# Shaping a nanobody against a cysteine dioxygenase

An arginine on a loop of the target meets the starting binder in two ways, pairing its charge with an aspartate while lying against a phenylalanine ring. The target is a cysteine dioxygenase from Actinomycetes, possibly one domain of it, and the binder is a 115-residue nanobody. Every structure and binding outcome here comes from computation, and none is measured.

Target sequence: MTPTTVTPAVAASAFTDLVAGVRAAVRARTDWAETARLVADQLRRHLPDPGILTADQRLGDPDRPAGHLLHVEPDGTFSILGLVWRPGQTTRIHDHITWCVVGVLQGIEHEDLYDDQLNPIGENHSQPGEVTGFAPPGDIHRIRNTGTETAISLHIYGTDITRVGSSARRYYD

Starting nanobody: QVQLQESGGGLVQPGGSLRLSCAASGSGFFMMNLGWYRQPPGKQREWVATILGNGDTDYADSVKGRFAISRDNAKNTVYLQMNDLKPEDTAVYYCNADDVFGKSWGQGTQVTVSS

Computed backbone of the complex, before any changes:
């Protein structure tokens, strides 16, 4: 039997509060940069335990980062995914079709930042509890796990990811 | 890289039908853009059909109205239904996946349309 919802009661309660908070932030109907900021605040307030993923899900995939759909808002205004990164796993360099918010639940997530000519302009190493929000333009990055332990992060996108298929707009590498 | 495994190829008479399947390993299938390409004998690989994560489809002109691409996200599988097959459809057919984590190809399955 495969459960359709996340996790034990405690993790489910925090996630329910997260979804409600994100919904409220999206319903403020401001621009994408401000929406990302508001959503990031909600994710910091209601950051769930990694137990929102099952034990099997937290293992990740050997060949690529594992993506797990956790929520799609009924009106399609946002989606929440859990991503599991084994050591060395990475995205391509990309930008986005909408606002995005990322919060680290476990491990360390390395982010490389780029300008529109693909010059490196910075990097972040996000610890558990740390949250980053961003929106186009100026959102070119790569996410990777440069550590030795599995990393887990939540990704909130301003769209129905199951209808659009990907939050990425353009790949640069 | 996502692991992709095609099946369903074979020998068929002109006017016949085949359904190709491609199973993908791992999680996150719903995010993948999936497609079919083919390589006719002595020719370069050519695009046949695409189905996006959102379900939108597009087809090469040479197959429109005869081929239908579909996906079953519960089974991590993409399909190509090929109807009214013609000798010029003879090719090795390849499954393709493309997403933010990379691009992957299957090993191919032979389709032969012969009288």
């Amino acid at each position: 039997m495969t459960p359709t919802t996340v996790t034990p009661a405690v993790a489910a309660s925090a996630f329910t509060d997260l979804v409600a908070g994100v919904r409220a932030a999206v319903r403020a109907r401001t621009d994408w940069a401000e929406t990302a900021r508001l959503v990031a605040d909600q994710l910091r307030r209601h950051l769930p335990d990694p137990g929102i993923l099952t034990a099997d899900q937290r293992l990740g995939d050997p060949d690529r980062p594992a993506g797990h759909l956790l929520h799609v808002e009924p009106d399609g205004t946002f989606s929440i995914l859990g991503l599991v990164w084994r050591p060395g796993q990475t995205t391509r360099i990309h930008d986005h079709i909408t606002w995005c918010v990322v919060g680290v639940l476990q491990g360390i997530e390395h982010e490389d930042l780029y300008d529109d000519q693909l010059n490196p302009i910075g990097e972040n190493h996000s610890q558990p509890g740390e949250v980053t929000g961003f929106a186009p333009p100026g959102d070119i990055h790569r996410i990777r796990n440069t550590g030795t332990e599995t990393a887990i992060s939540l990704h909130i996108y301003g769209t129905d990811i199951t209808r659009v298929g990907s939050s990425a707009r353009r790949y640069y590498d | 890289q996502v692991q992709l495994q095609e099946s369903g190829g074979g020998l068929v008479q002109p006017g016949g039908s085949l359904r190709l399947s491609c199973a993908a390993s791992g999680s996150g299938f719903f995010m993948m853009n999936l497609g079919w390409y083919r390589q006719p004998p002595g020719k370069q690989r050519e695009w046949v059909a695409t189905i996006l994560g959102n379900g939108d489809t597009d087809y090469a002109d040479s197959v429109k109205g005869r081929f239908a691409i579909s996906r079953d996200n519960a089974k991590n599988t993409v399909y190509l239904q090929m109807n009214d097959l013609k000798p010029e459809d003879t090719a090795v057919y390849y499954c393709n996946a493309d997403d933010v984590f990379g691009k992957s190809w299957g090993q191919g399955t032979q389709v032969t349309v012969s009288s």

Numbering runs sequentially along each chain, not by an antibody scheme. That arginine is the target's Arg64, which faces the binder's CDR3 loop along with Trp85 and Arg92. The binder's CDR1 lies by the target's Gly67, Leu69 and Leu81, and CDR2 reaches its Val164. Each round makes one swap in the best design so far.

## The CDR3 loop

Problem: Is Phe101Val, in CDR3, predicted to outperform the starting design at binding?

Solution: No, it underperforms by a wide margin. The binder's Phe101 rests against the target's Arg64, Pro65, Trp85 and Thr91, and with valine the complex cannot be modelled with confidence. Valine is hydrophobic too, but probably too short to cover a surface that suits a broad, flat ring. Phe101 stays.

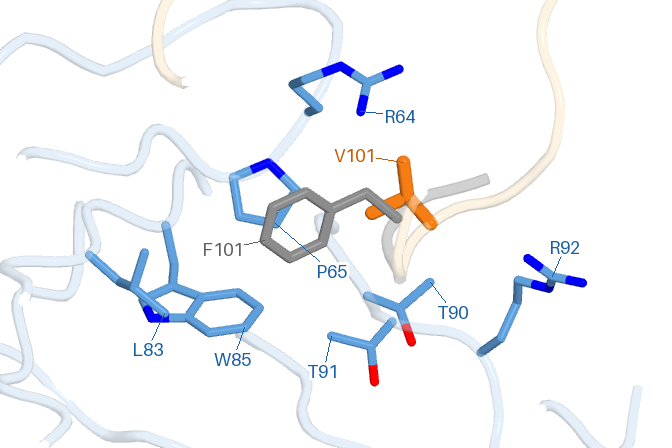
Phe101Val near the target's Arg64, Pro65, Trp85 and Thr91, with the old side chain gray, the new one orange and target residues blue. Only one of the repeated predictions is pictured each time, with dashes for its possible hydrogen bonds; the text follows the consensus of the predictions, so the two can differ.

Problem: Does Phe101Asp weaken the predicted interaction between binder and target?

Solution: Yes, severely. No reliable binding arrangement emerges, so there are no new contacts to inspect. An aspartate might in principle pair with the target's Arg64, but it gives up the ring and brings a charge toward Pro65 and Trp85, a likely poor trade. The starting design stands.

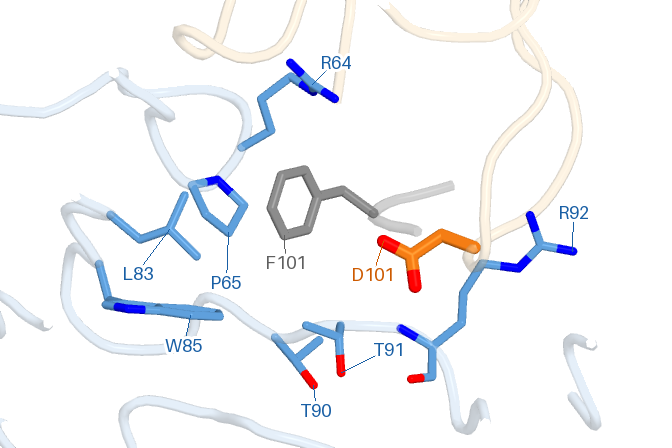
Phe101Asp, laid onto the earlier design's pose, near the target's Arg64, Pro65, Trp85 and Thr91.

Problem: Would Asp99Gly, also in CDR3, be a predicted improvement on the best design so far?

Solution: No, it is a long step backward. The binder's Asp99 forms a salt bridge with the target's Arg64, and its backbone hydrogen-bonds to Arg92. With glycine, the binder's placement becomes uncertain. The missing charge is a plausible cause, though a floppier loop could contribute. Asp99 is kept.

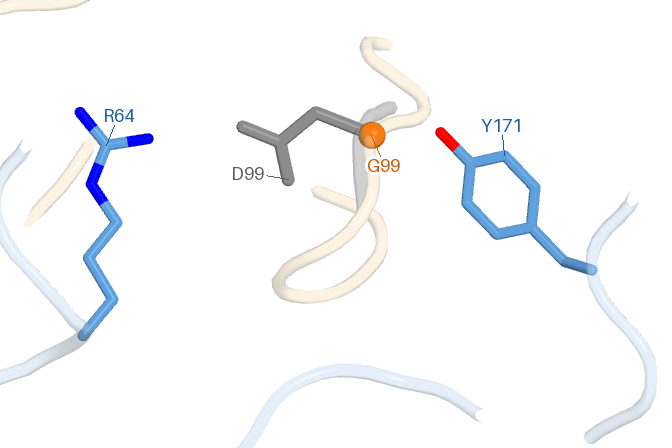
Asp99Gly with the target's Arg64 and Tyr171.

## Across the three loops

Problem: Is the Leu52Arg variant, altered in CDR2, expected to bind more tightly than the best design so far?

Solution: Yes, more tightly. Neither leucine nor arginine at this position touches the target consistently, so the contacts do not explain the gain. A charged side chain generally tolerates water better than leucine, but whether that matters here is unknown. Arg52 is carried forward.

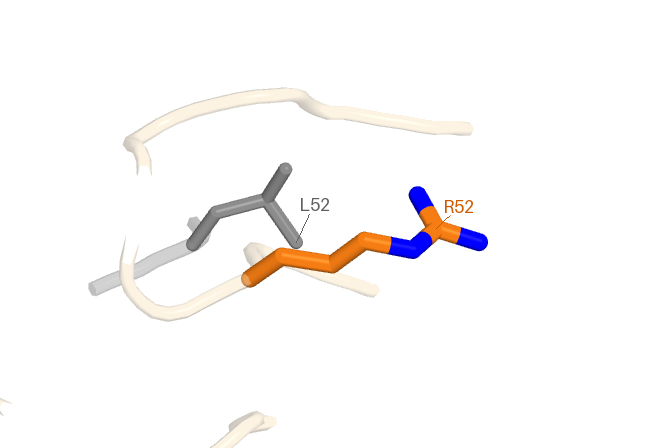
Leu52Arg, with no target residue close enough to be drawn.

Problem: Imagine changing this design only by Phe101His, back in CDR3. How would its predicted affinity compare?

Solution: It would be far lower. The fit of phenylalanine against the target's Arg64, Pro65, Trp85 and Thr91 gives way to a complex too uncertain to interpret. Histidine is aromatic, but smaller and more polar. Taken with valine and aspartate, it suggests that this spot needs size and nonpolar surface together. Phe101 remains.

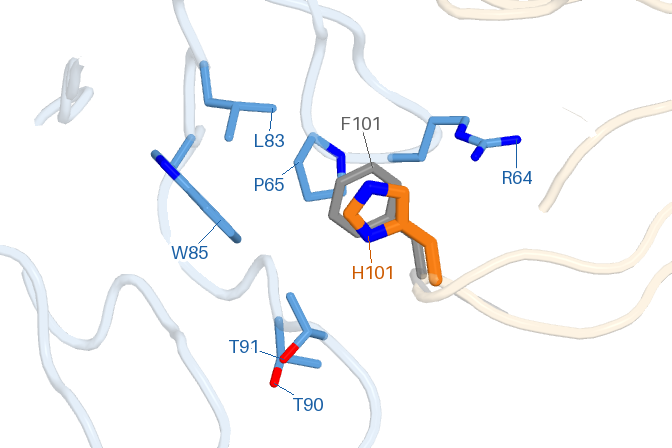
Phe101His beside the target's Arg64, Pro65, Trp85 and Thr91.

Problem: Does Asn33Asp, in CDR1, outperform the best design so far in predicted binding?

Solution: Yes, it does. Position 33 has no lasting contact with the target before or after the swap. Elsewhere, the binder's Ser27 recovers the backbone and side-chain hydrogen bonding to the target's Asp61 seen in the starting design. The effect may be indirect, through the way CDR1 sits. Asp33 joins Arg52 in the design.

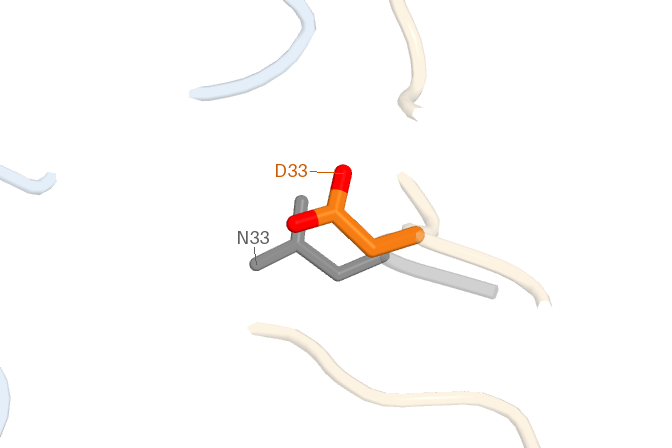
Asn33Asp, with no target residue near enough to appear.

Problem: Is Met31Phe, in the same loop, predicted to weaken the interaction?

Solution: Yes, it weakens it. The binder's Met31 lies against the target's Leu81, whereas phenylalanine only grazes Gly165. Its neighbors suffer too: Ser27 loses its hydrogen bond to the backbone of the target's Gly67, and Phe30 loses touch with the target's Leu69. Flexible methionine seems to fit where a rigid ring disturbs the loop, and it stays.

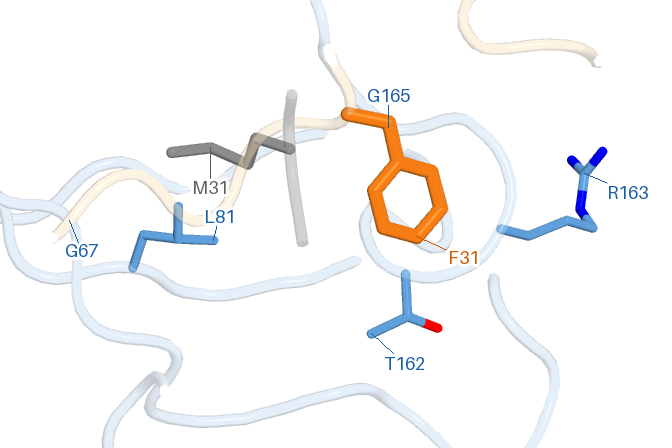
Met31Phe among the target's Gly67, Leu81 and Gly165.

Problem: Would you expect Asn54Phe, in CDR2, to improve on the best design so far?

Solution: The prediction is a step backward. In the current design, the binder's Asn54 hydrogen-bonds to the backbone of the target's Arg163 and nestles against Arg163 and Val164. Phenylalanine instead lies against Thr162 and Arg163, with a main-chain hydrogen bond to Thr162, while the binder's Ser27 loses its side-chain bond to the target's Asp61. A small polar amide apparently suits this helical stretch better than a bulky ring. Asn54 is retained.

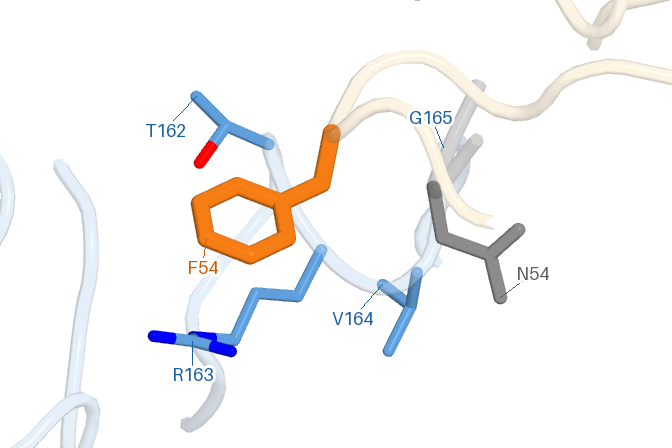
Asn54Phe alongside the target's Thr162, Arg163 and Val164.

Problem: Does the Gly102Trp variant, altered in CDR3, bind more tightly in the model?

Solution: No, much less tightly. The binder's Gly102 just brushes the target's Arg92, and the tryptophan variant yields no trustworthy arrangement. There may be no room for so large a side chain, or the loop may need a backbone shape that glycine adopts easily. Gly102 stays.

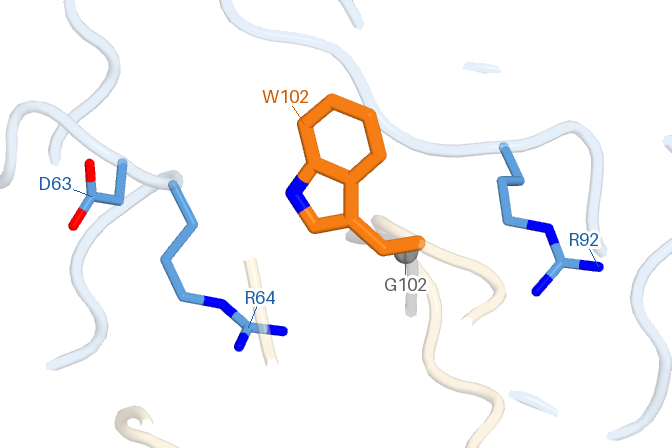
Gly102Trp near the target's Asp63, Arg64 and Arg92.

Problem: Suppose the only change is Asp56Ser, in CDR2. What happens to the predicted affinity?

Solution: It is roughly unchanged. Neither side chain engages the target in a sustained way, so removing this charge seems to matter little. The design keeps Asp56.

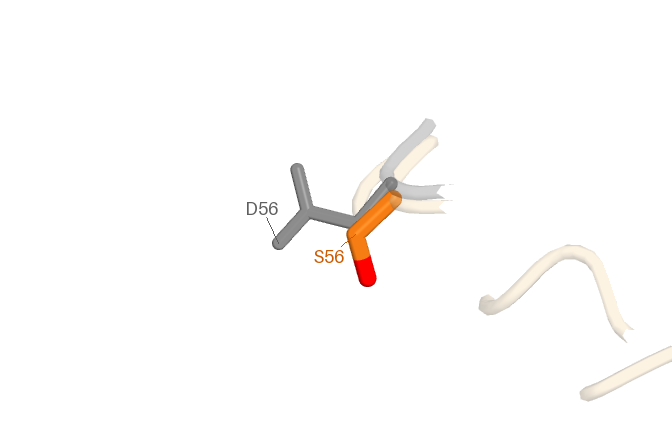
Asp56Ser, with no target residue within drawing range.

## CDR1 and CDR3

Problem: Is Gly28Leu, in CDR1, computed to outperform the best design so far?

Solution: Yes, by a large margin. The binder's Gly28 makes a main-chain hydrogen bond with the target's Gly67, and leucine replaces that bond with packing against the same residue. The binder's Ser27 now also presses against Gly67, and its Met31 gains the target's Ile161 and Gly165, although Ser27 gives up its bonding to the target's Asp61.

A glycine in a target strand leaves backbone exposed for a nonpolar side chain to cover. Snugger seating of CDR1 probably outweighs the lost hydrogen bonds, which compete with water in any case. Leu28 is carried forward with Asp33 and Arg52.

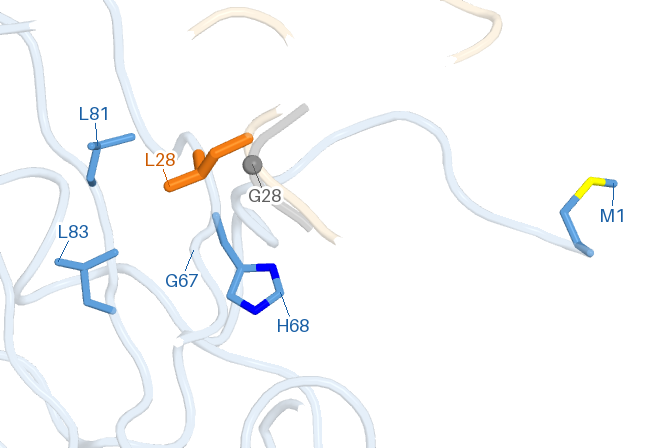
Gly28Leu by the target's Gly67, His68, Leu81 and Leu83.

Problem: Does Phe30Val, further along CDR1, weaken the modelled interaction?

Solution: Yes, it does. The binder's Phe30 spans the target's Leu69, Ile161 and Thr162, while valine reaches only Thr162. The hydrophobic partners are the ones lost, suggesting that the ring's reach is what links the strand to the helix. Phe30 stays.

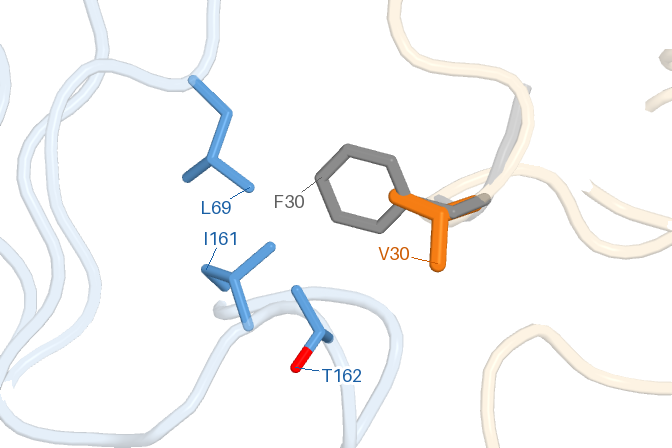
Phe30Val facing the target's Leu69, Ile161 and Thr162.

Problem: Is the charge reversal Lys103Glu, in CDR3, a predicted improvement?

Solution: No, the designs are roughly equal. The binder's Lys103 only skims the target's Arg92, and glutamate forms no persistent contact. An opposite charge nearby evidently does not guarantee a salt bridge. Lys103 is left in place.

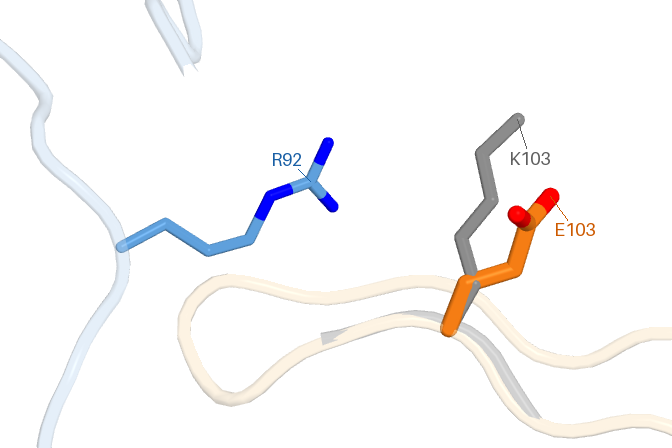
Lys103Glu with the target's Arg92.

Problem: Is the Asp99Asn variant, also in CDR3, predicted to bind more tightly than the best design so far?

Solution: No, far less tightly. Asparagine preserves the backbone bond to the target's Arg92, but the salt bridge with Arg64 becomes an ordinary hydrogen bond. The binder's Gln1 also trades its main-chain bond to the target's Asp63 for simple contact, and its Phe30 picks up the target's Thr4.

Asparagine nearly matches aspartate in shape and is neutral. Read together with the glycine swap, this points to the negative charge as the essential feature. Asp99 stays.

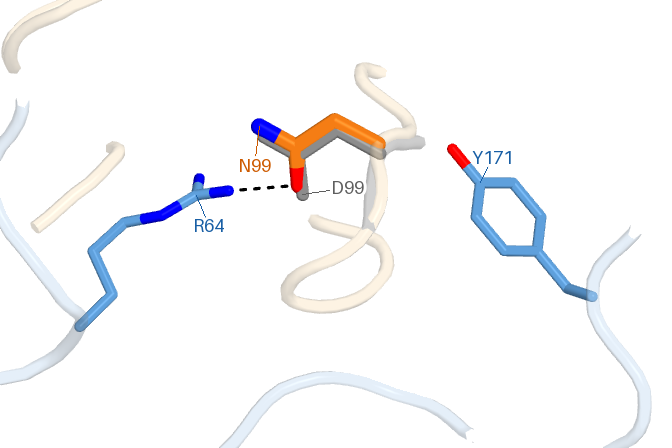
Asp99Asn next to the target's Arg64 and Tyr171.

Problem: Picture a version that differs only by Ser27Pro, in CDR1. How would its computed affinity compare?

Solution: It would be much lower. The binder's Ser27 hydrogen-bonds to the backbone of the target's Gly67 and sits snugly against it. Proline hardly reaches Gly67, and the binder's Met31 loses the target's Ile161. Proline has no hydroxyl and constrains the backbone, and either could unseat the loop. Ser27 is kept.

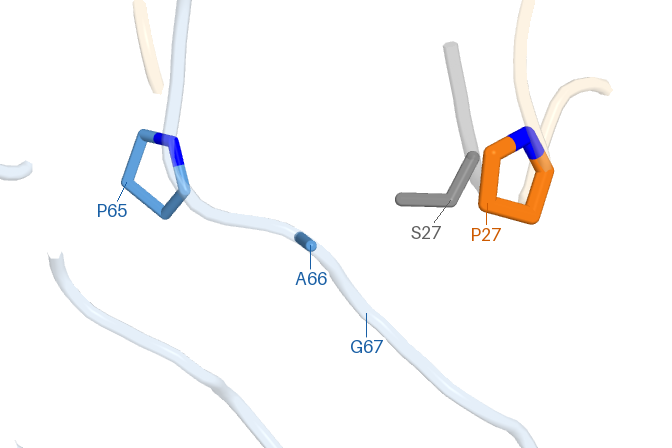
Ser27Pro beside the target's Pro65, Ala66 and Gly67.

## The whole interface

The best design overall is Gly28Leu/Asn33Asp/Leu52Arg. It is predicted to bind far better than the start, with a confidently modelled interface.

Final nanobody: QVQLQESGGGLVQPGGSLRLSCAASGSLFFMMDLGWYRQPPGKQREWVATIRGNGDTDYADSVKGRFAISRDNAKNTVYLQMNDLKPEDTAVYYCNADDVFGKSWGQGTQVTVSS

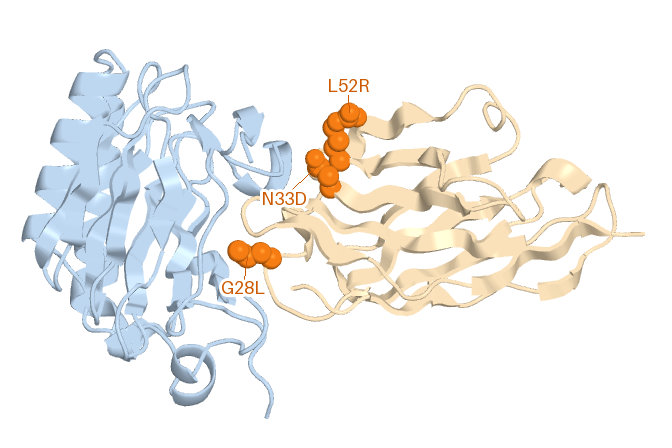
The whole final complex, with the target pale blue, the binder pale orange and the side chains that differ from the start as orange spheres.

In the binder's CDR3, the predictions favor a negative charge at 99 for the target's Arg64, a large nonpolar ring at 101 against Arg64, Pro65, Trp85 and Thr91, and glycine over tryptophan at 102. The binder's Asp98 pairs with the target's Arg92, and its Val100 meets Thr91, His94 and Tyr171, though neither position is tested by a swap.

In CDR1, they favor a hydrogen-bonding serine at 27 and a hydrophobic leucine at 28 against the target's Gly67. Position 30 prefers a ring that reaches the target's Leu69 and Ile161, and 31 a flexible methionine by its Leu81. In CDR2, small, polar Asn54 suits the target's helix at Val164. The binder's Asp33 and Arg52 are favored without direct contact, while the swaps at 56 and 103 make little difference.

The changes to avoid, by these predictions, are neutralizing Asp99, shrinking Phe30 or Phe101, putting proline at 27, and forcing a bulky ring into 31, 54 or 102.